Q: The target is a DNA ligase D 3'-phosphoesterase domain-containing protein from Bdellovibrionota.

Target sequence: MALEKYRRKRDFSRTPEPASRIGRPIKGADPEEPFFVVQEHHASRLHYDFRLEAEGVLKSWAIPKEPLQDPYVKRLAIETEDHPLEYGSFSGRIPEGEYGAGTVSIWDRGTYRNLMAKKRHPKTLAESMRDGHIEIFLKGKRMKGAFALVRTGEERGKAQWILVKMWDAYVRSSTARAA

Starting binder: NKLKKVKKMSPREAVKFLTEQLRKGNFKVFKEALKIAKKRLKKEGKKSRAFFILRKILGRNYKEKKKSQ

This is the structural model for those sequences.
């Protein structure tokens, strides 16, 4: 059942998070440019929830550190349960005692293109996720240009990925190590 | 052919190679090399060193705090 894990973890009589609205498209979405969102979550530890619209849900990862436009910086991304599309506009407080208690705000939002769909042997986002190799072009205010998500393993039942900025015109240097 | 060399690399060399593949965008090579490195280091009984190397690659090393500027 879609969103089963999302629903199991929450008591909707106690949280303002949306219960679920399967298949509701994000307003203004072009089928070729689906929605993405990054939500800043001030829980027990600050993290960033990175979400991609695909197959009627938000495919989701928790990223402990702020995403950067720097190809020399790799970010751990822990795959989490699918979220309803409606969650992409959620901001607010999740009460203490509930799963994910803390404050959620929108850190970035926009559309993305699936770069694997235009290759000689095209892949949908779902196929790319199964293969553990996603390449996307983000059109956000903060996150711009090509990014890759690469699955590296599994720990405690959760797939572990690395988020990496790919080389293009949107690269921004940081104080990270230079080769 | 470089993937075959991963079987014989020291942990330090493997981290460098894997990091370079990520930086260059050679993600298919990175994934295969990582699989080889994990298997080899565990088999060689270098569990604590293998764990340290994997944390460096997977970004779990809290010593790598960075400024935005």
């Amino acid at each position: 059942m879609a969103l089963e894990k999302y629903r199991r973890k929450r008591d909707f009589s106690r949280t303002p998070e949306p219960a679920s609205r399967i298949g509701r498209p994000i307003k203004g979405a072009d089928p070729e440019e689906p929605f993405f969102v990054v939500q800043e979550h001030h829980a027990s530890r600050l993290h960033y929830d990175f979400r991609l619209e695909a197959e009627g849900v938000l495919k989701s990862w928790a990223i402990p550190k702020e995403p950067l436009q720097d190809p020399y910086v790799k970010r751990l991304a822990i795959e989490t349960e699918d979220h309803p599309l409606e969650y992409g506009s959620f901001s607010g407080r999740i009460p203490e005692g509930e799963y994910g208690a803390g404050t959620v705000s929108i850190w970035d939002r926009g559309t993305y293109r699936n770069l694997m769909a235009k290759k000689r042997h095209p892949k949908t986002l779902a196929e790319s996720m199964r293969d553990g190799h996603i390449e996307i072009f983000l059109k956000g205010k903060r996150m711009k240009g090509a990014f890759a998500l690469v699955r590296t393993g599994e720990e405690r039942g959760k797939a572990q990925w690395i988020l990496v900025k790919m080389w293009d015109a949107y690269v921004r240097s940081s104080t990270a190590r230079a080769a | 052919n470089k993937l075959k060399k991963v079987k014989k690399m020291s942990p330090r060399e493997a981290v460098k190679f894997l990091t370079e593949q990520l930086r260059k965008g050679n993600f298919k090579v990175f994934k295969e090399a990582l699989k080889i490195a994990k298997k080899r280091l565990k088999k060689e009984g270098k569990k604590s060193r293998a764990f340290f190397i994997l944390r460096k690659i997977l970004g779990r090393n809290y010593k790598e705090k960075k400024k935005s500027q």

A: All structures and outcomes here are computed predictions, and real binding may differ.

Q: Binder L34, in helix 3, rests against target T152. How does L34Y fare compared with the starting parent?

A: It is predicted to fare far worse, with no reliable placement on the target. Tyrosine's ring may be too bulky here.

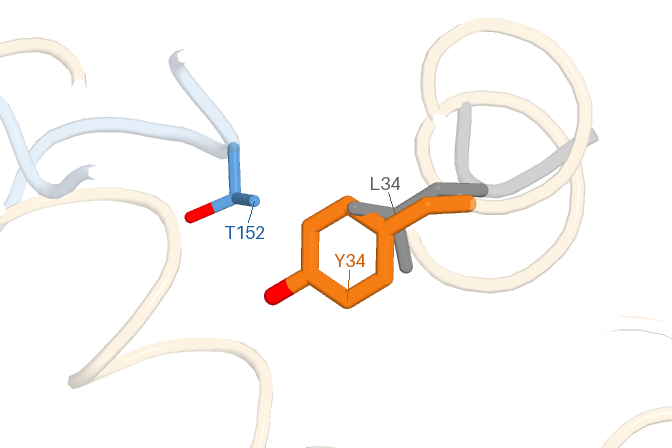
L34Y overlaid on the parent's pose near target T152, with the old side chain gray, the new one orange and target residues blue. Only one of the repeated predictions is pictured each time, with dashes for its possible hydrogen bonds; the text goes by what most predictions agree on, which may be fewer bonds.

Q: Binder F27, also in helix 3, touches target H133, A148, V150, V164 and M166. Is F27R likely to make the binder stickier?

A: No, likely far less sticky. No convincing complex emerges, probably because arginine brings a charge onto a mostly nonpolar patch.

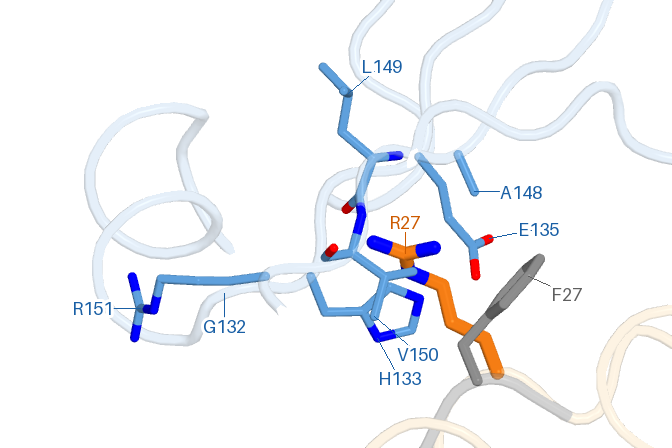
F27R overlaid on the parent's pose near target H133, A148 and V150.

Q: Binder S68, in helix 5, has no steady target contact. Tighter or looser binding after S68F?

A: Tighter, in the prediction, so this becomes the parent. The binder shifts: its L22 reaches target I162, while its F30 leaves T152 and its L58 leaves I162. F68 itself makes no consistent contact, so the gain has no clear explanation.

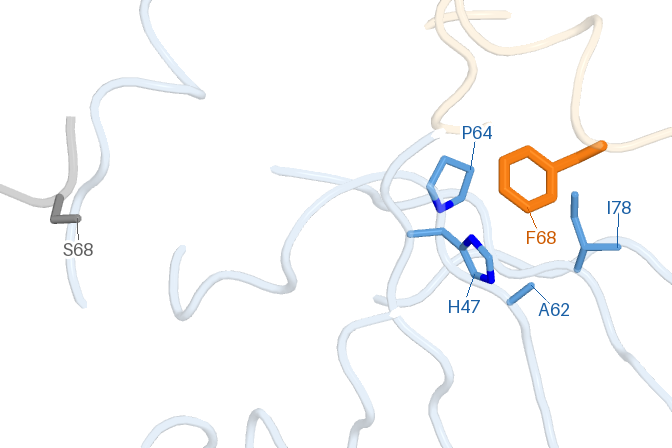
S68F near target H47, A62, P64 and I78, with the old binder overlaid on the new pose.

Q: Binder L22 in helix 2 touches target K74 and I162, and L58 in helix 4 touches T152. Binder K31 in helix 3 meets target G132 and V150 and hydrogen-bonds to D131's backbone. Does L22F+K31L+L58K make it stickier?

A: No, it is predicted to be less sticky. F22 adds target V150 and V164, L31 meets H133 and V150, and K58 only grazes T152 and Q160. The binder shifts, and its R60 loses a salt bridge to target E155. No single swap can be blamed.

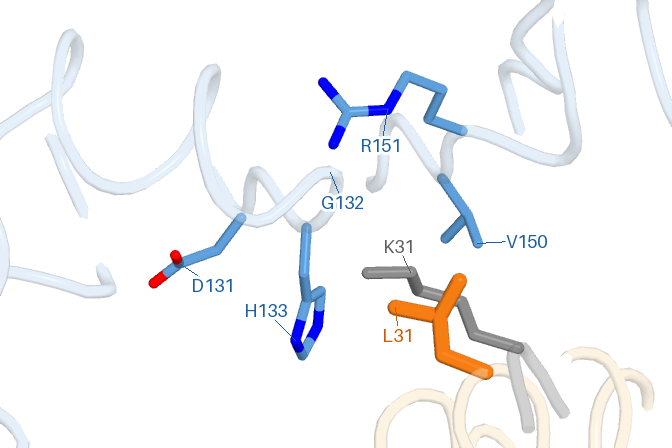
K31L with target D131, G132, H133 and V150.

Q: Binder K66, in helix 5, makes no lasting target contact. Is K66L worth pursuing for binding?

A: No, it is expected to bind worse. L66 reaches target P64, but that contact doesn't explain the decline.

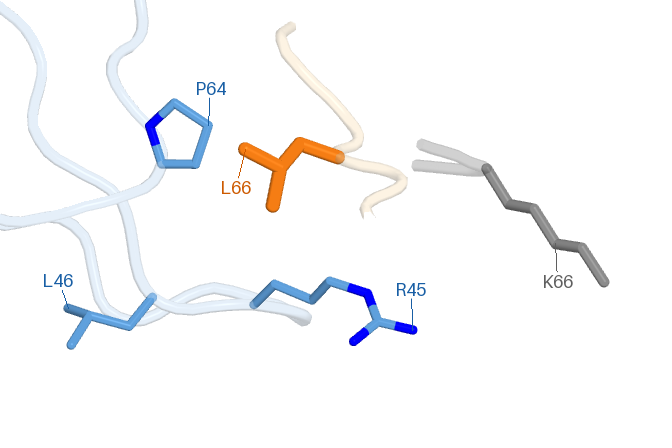
K66L near target R45, L46 and P64, with the old binder overlaid on the new pose.

Q: Binder F27 lies against target H133, A148, V150 and M166 in this parent. How does F27L compare?

A: Far worse in the model, which finds no dependable pose. Leucine is nonpolar too, so the patch probably needs the ring's size and flat shape.

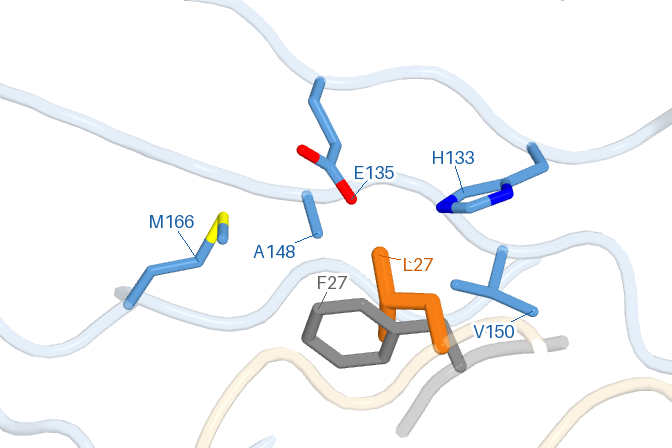
F27L with target H133, A148, V150 and M166.

Q: Binder R23, in helix 2, touches target Y72 and makes a backbone hydrogen bond with W167. Is R23N likely to be stickier?

A: Yes, likely stickier, and it becomes the parent. N23 keeps both contacts and adds a hydrogen bond to target K74, whose positive charge may suit a neutral amide better than arginine. The pose shifts, bringing binder F30 and L54 onto target T152 and binder L58 onto K74, though some other contacts lapse.

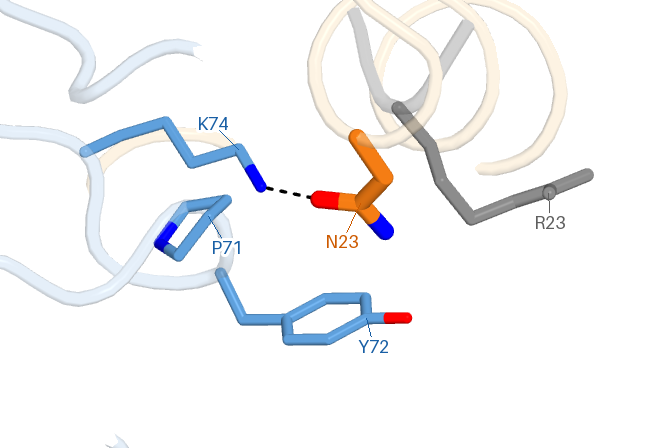
R23N with target P71, Y72 and K74.

Q: Binder N23 holds those contacts, F30 in helix 3 covers target V150 and T152, and L58 meets target K74, R75, L76 and I162. Tighter or looser after N23Q+F30N+L58K?

A: Much looser, by prediction, with no trustworthy pose. Losing two nonpolar side chains and placing lysine near positive target residues could both hurt, but the effects can't be separated.

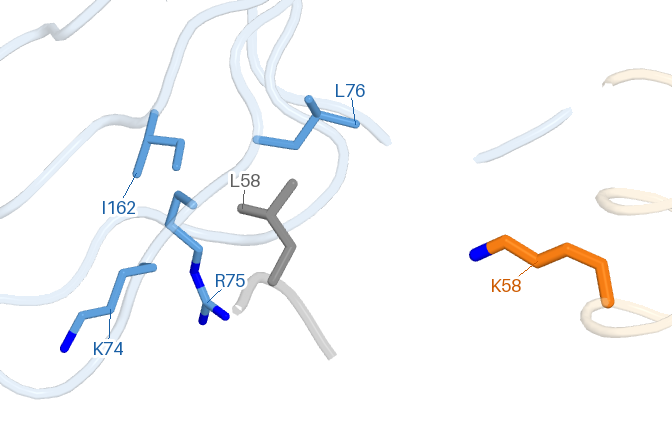
L58K overlaid on the parent's pose near target K74, R75, L76 and I162.

Q: Binder K65, in helix 5, has no stable target contact. Does K65D make the binder stickier?

A: No, less sticky in the model. D65 just brushes target L76. The binder shifts, trading the new contacts of its F30, L54 and L58 for others, which may account for the loss.

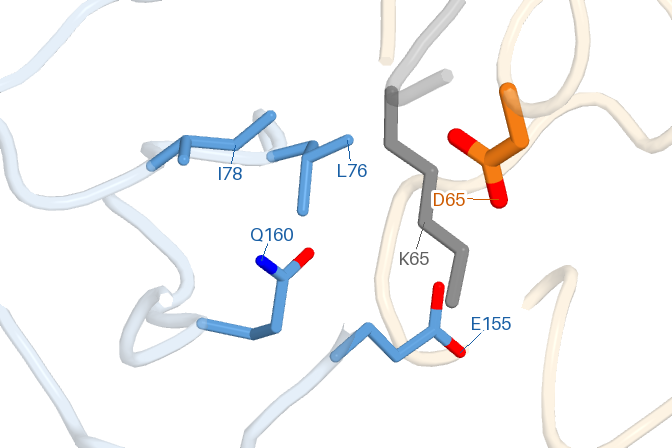
K65D with target L76, I78, E155 and Q160.

Q: Binder K31 still meets target D131, G132 and V150, while binder A50 in helix 4 and K65 touch nothing steadily. Is K31L+A50I+K65D worth pursuing?

A: Yes, it is predicted to bind better and becomes the parent. L31 lies against target H133 and V150, D65 meets target P64, and binder Q69 gains target I78, while I50 makes no steady contact. Leucine may extend the nonpolar face and remove a charge near target R151. Since K65D alone fares worse, the other swaps probably matter, but neither is isolated.

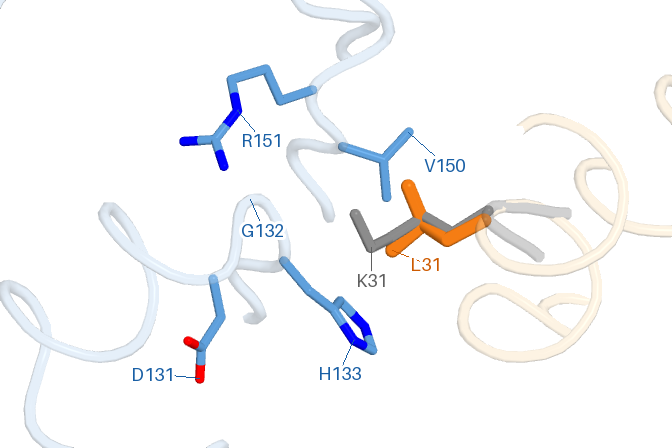
K31L with target G132, H133, V150 and R151.

Q: Binder L22 touches target K74 and I162, and loop residue N61 touches the target's K65. Binder F68 now sits against target H47, A62, P64 and I78. How does L22F+N61D+F68D fare?

A: Far worse, according to the prediction. F22 adds target V150 and V164, and D61 forms a salt bridge with target K65, but D68 has no steady contact. Binder N23 also loses target Y72 and W167, perhaps because the larger neighboring ring displaces it, though any of the swaps could contribute.

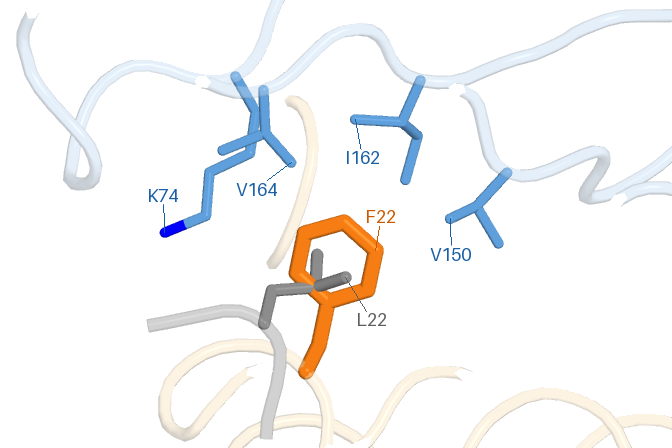
L22F with target K74, V150, I162 and V164.

Q: Binder F27 spans target H133, A148, V150, V164 and M166. Is F27G likely to be stickier?

A: No, likely far less sticky. G27 only skims target H133 and V150. Glycine leaves the patch uncovered and may weaken the helix. Together with the arginine and leucine mutants, this suggests the ring is an anchor.

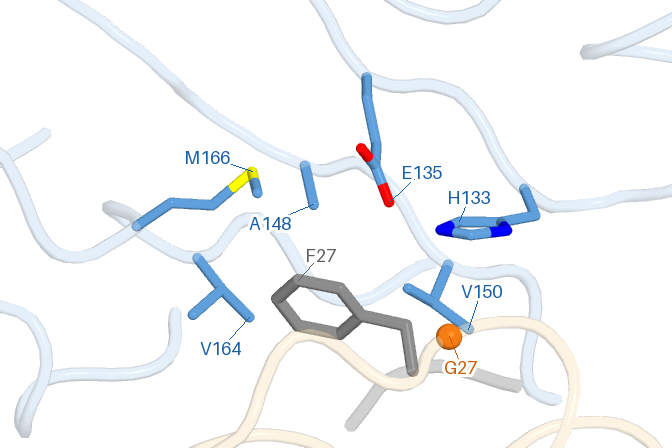
F27G with target H133, A148, V150, V164 and M166.

Q: Binder F68 contacts target H47, A62, P64 and I78. Tighter or looser after F68N?

A: Neither, really, in the prediction, so the parent stays. N68 lightly brushes target R45, L46 and P64. Despite the earlier gain from S68F, the ring's contacts seem dispensable in this parent.

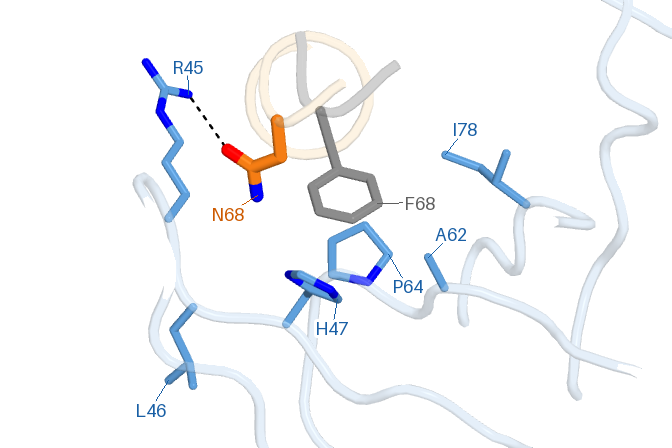
F68N with target R45, H47, P64 and I78.

Q: Binder F30 rests on target V150 and T152. Does F30W make the binder stickier?

A: No, it is modelled as far less sticky. W30 keeps both contacts and adds target I162, so the contacts alone don't explain it. The larger ring may fit poorly.

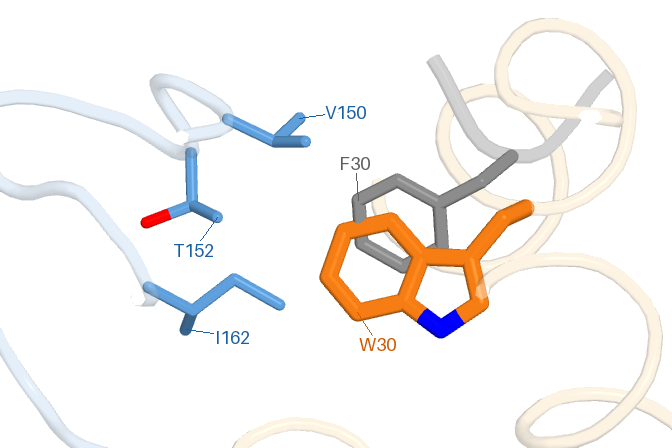
F30W with target V150, T152 and I162.

Q: Binder L22 meets target K74 and I162, D65 meets P64, and F68 meets H47, A62, P64 and I78. Is L22G+D65Y+F68L worth pursuing?

A: No, it is expected to bind far worse, and has no credible pose. Since position 68 tolerates asparagine, stripping away L22's side chain or adding bulk at 65 seems the likelier cause.

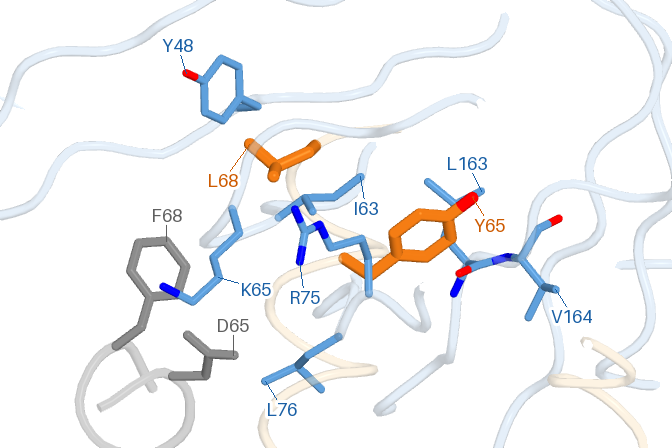
F68L and D65Y overlaid on the parent's pose near target Y48, I63, K65 and L76.

Q: Binder D65 touches target P64. How does D65E compare with the parent?

A: It is predicted to fare about equally and isn't kept. E65 touches target L76 instead, suggesting that either acidic side chain fits here.

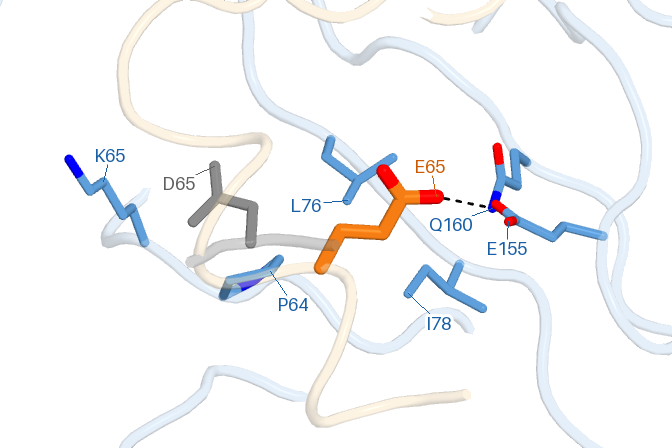
D65E with target P64, K65 and L76.

Q: Binder K56 in helix 4 has no steady contact, loop residue R60 grazes target A179, and F68 touches target H47, A62, P64 and I78. Is K56G+R60P+F68N likely to be stickier?

A: No, likely unchanged, so the parent stays. None of the new residues holds a target contact, and binder Q69 loses target I78. These positions appear peripheral.

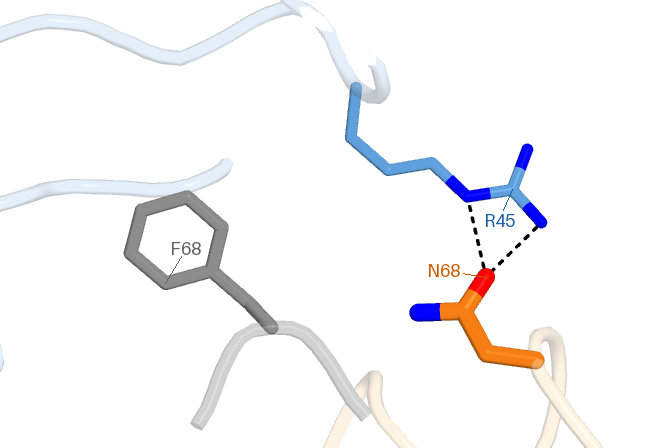
F68N near target R45, with the old binder overlaid on the new pose.

Q: Which design is best overall?

A: The one carrying R23N+K31L+A50I+K65D+S68F. It has a confidently modelled interface and is predicted to bind far better than the start.

Final binder: NKLKKVKKMSPREAVKFLTEQLNKGNFKVFLEALKIAKKRLKKEGKKSRIFFILRKILGRNYKEDKKFQ

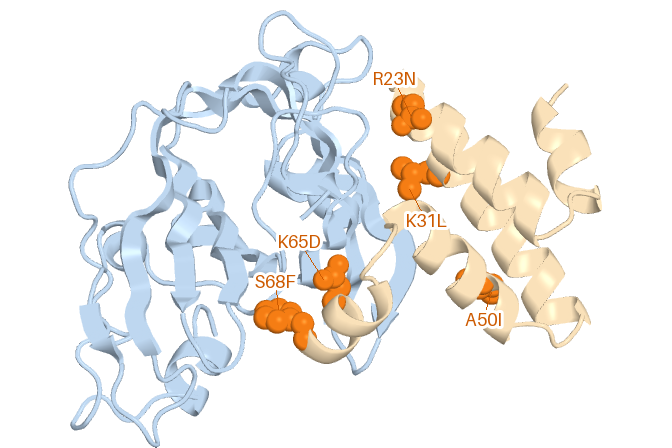
The final complex, with the target pale blue, the binder pale orange and side chains that differ from the start as orange spheres.

Q: What does this target want from a binder?

A: The predictions favor a closely fitted nonpolar face against the target's strands. Binder F27 is the clearest anchor, covering target H133, A148, V150, V164 and M166. Binder F30 over target V150 and T152, and L34 beside T152, also seem to need their present size. At position 23, a small neutral amide near target K74 is favored over arginine.

Leucines at binder positions 22, 31 and 58 complete the face, although they are only ever swapped in combination. In the final design's helix 5, position 65 accepts aspartate or glutamate and 68 accepts phenylalanine or asparagine. Lysine is favored over leucine at 66, where it ends up in a salt bridge with target E155.

The predictions argue against shrinking or charging position 27, enlarging 30 or 34, and assuming that an added contact means tighter binding.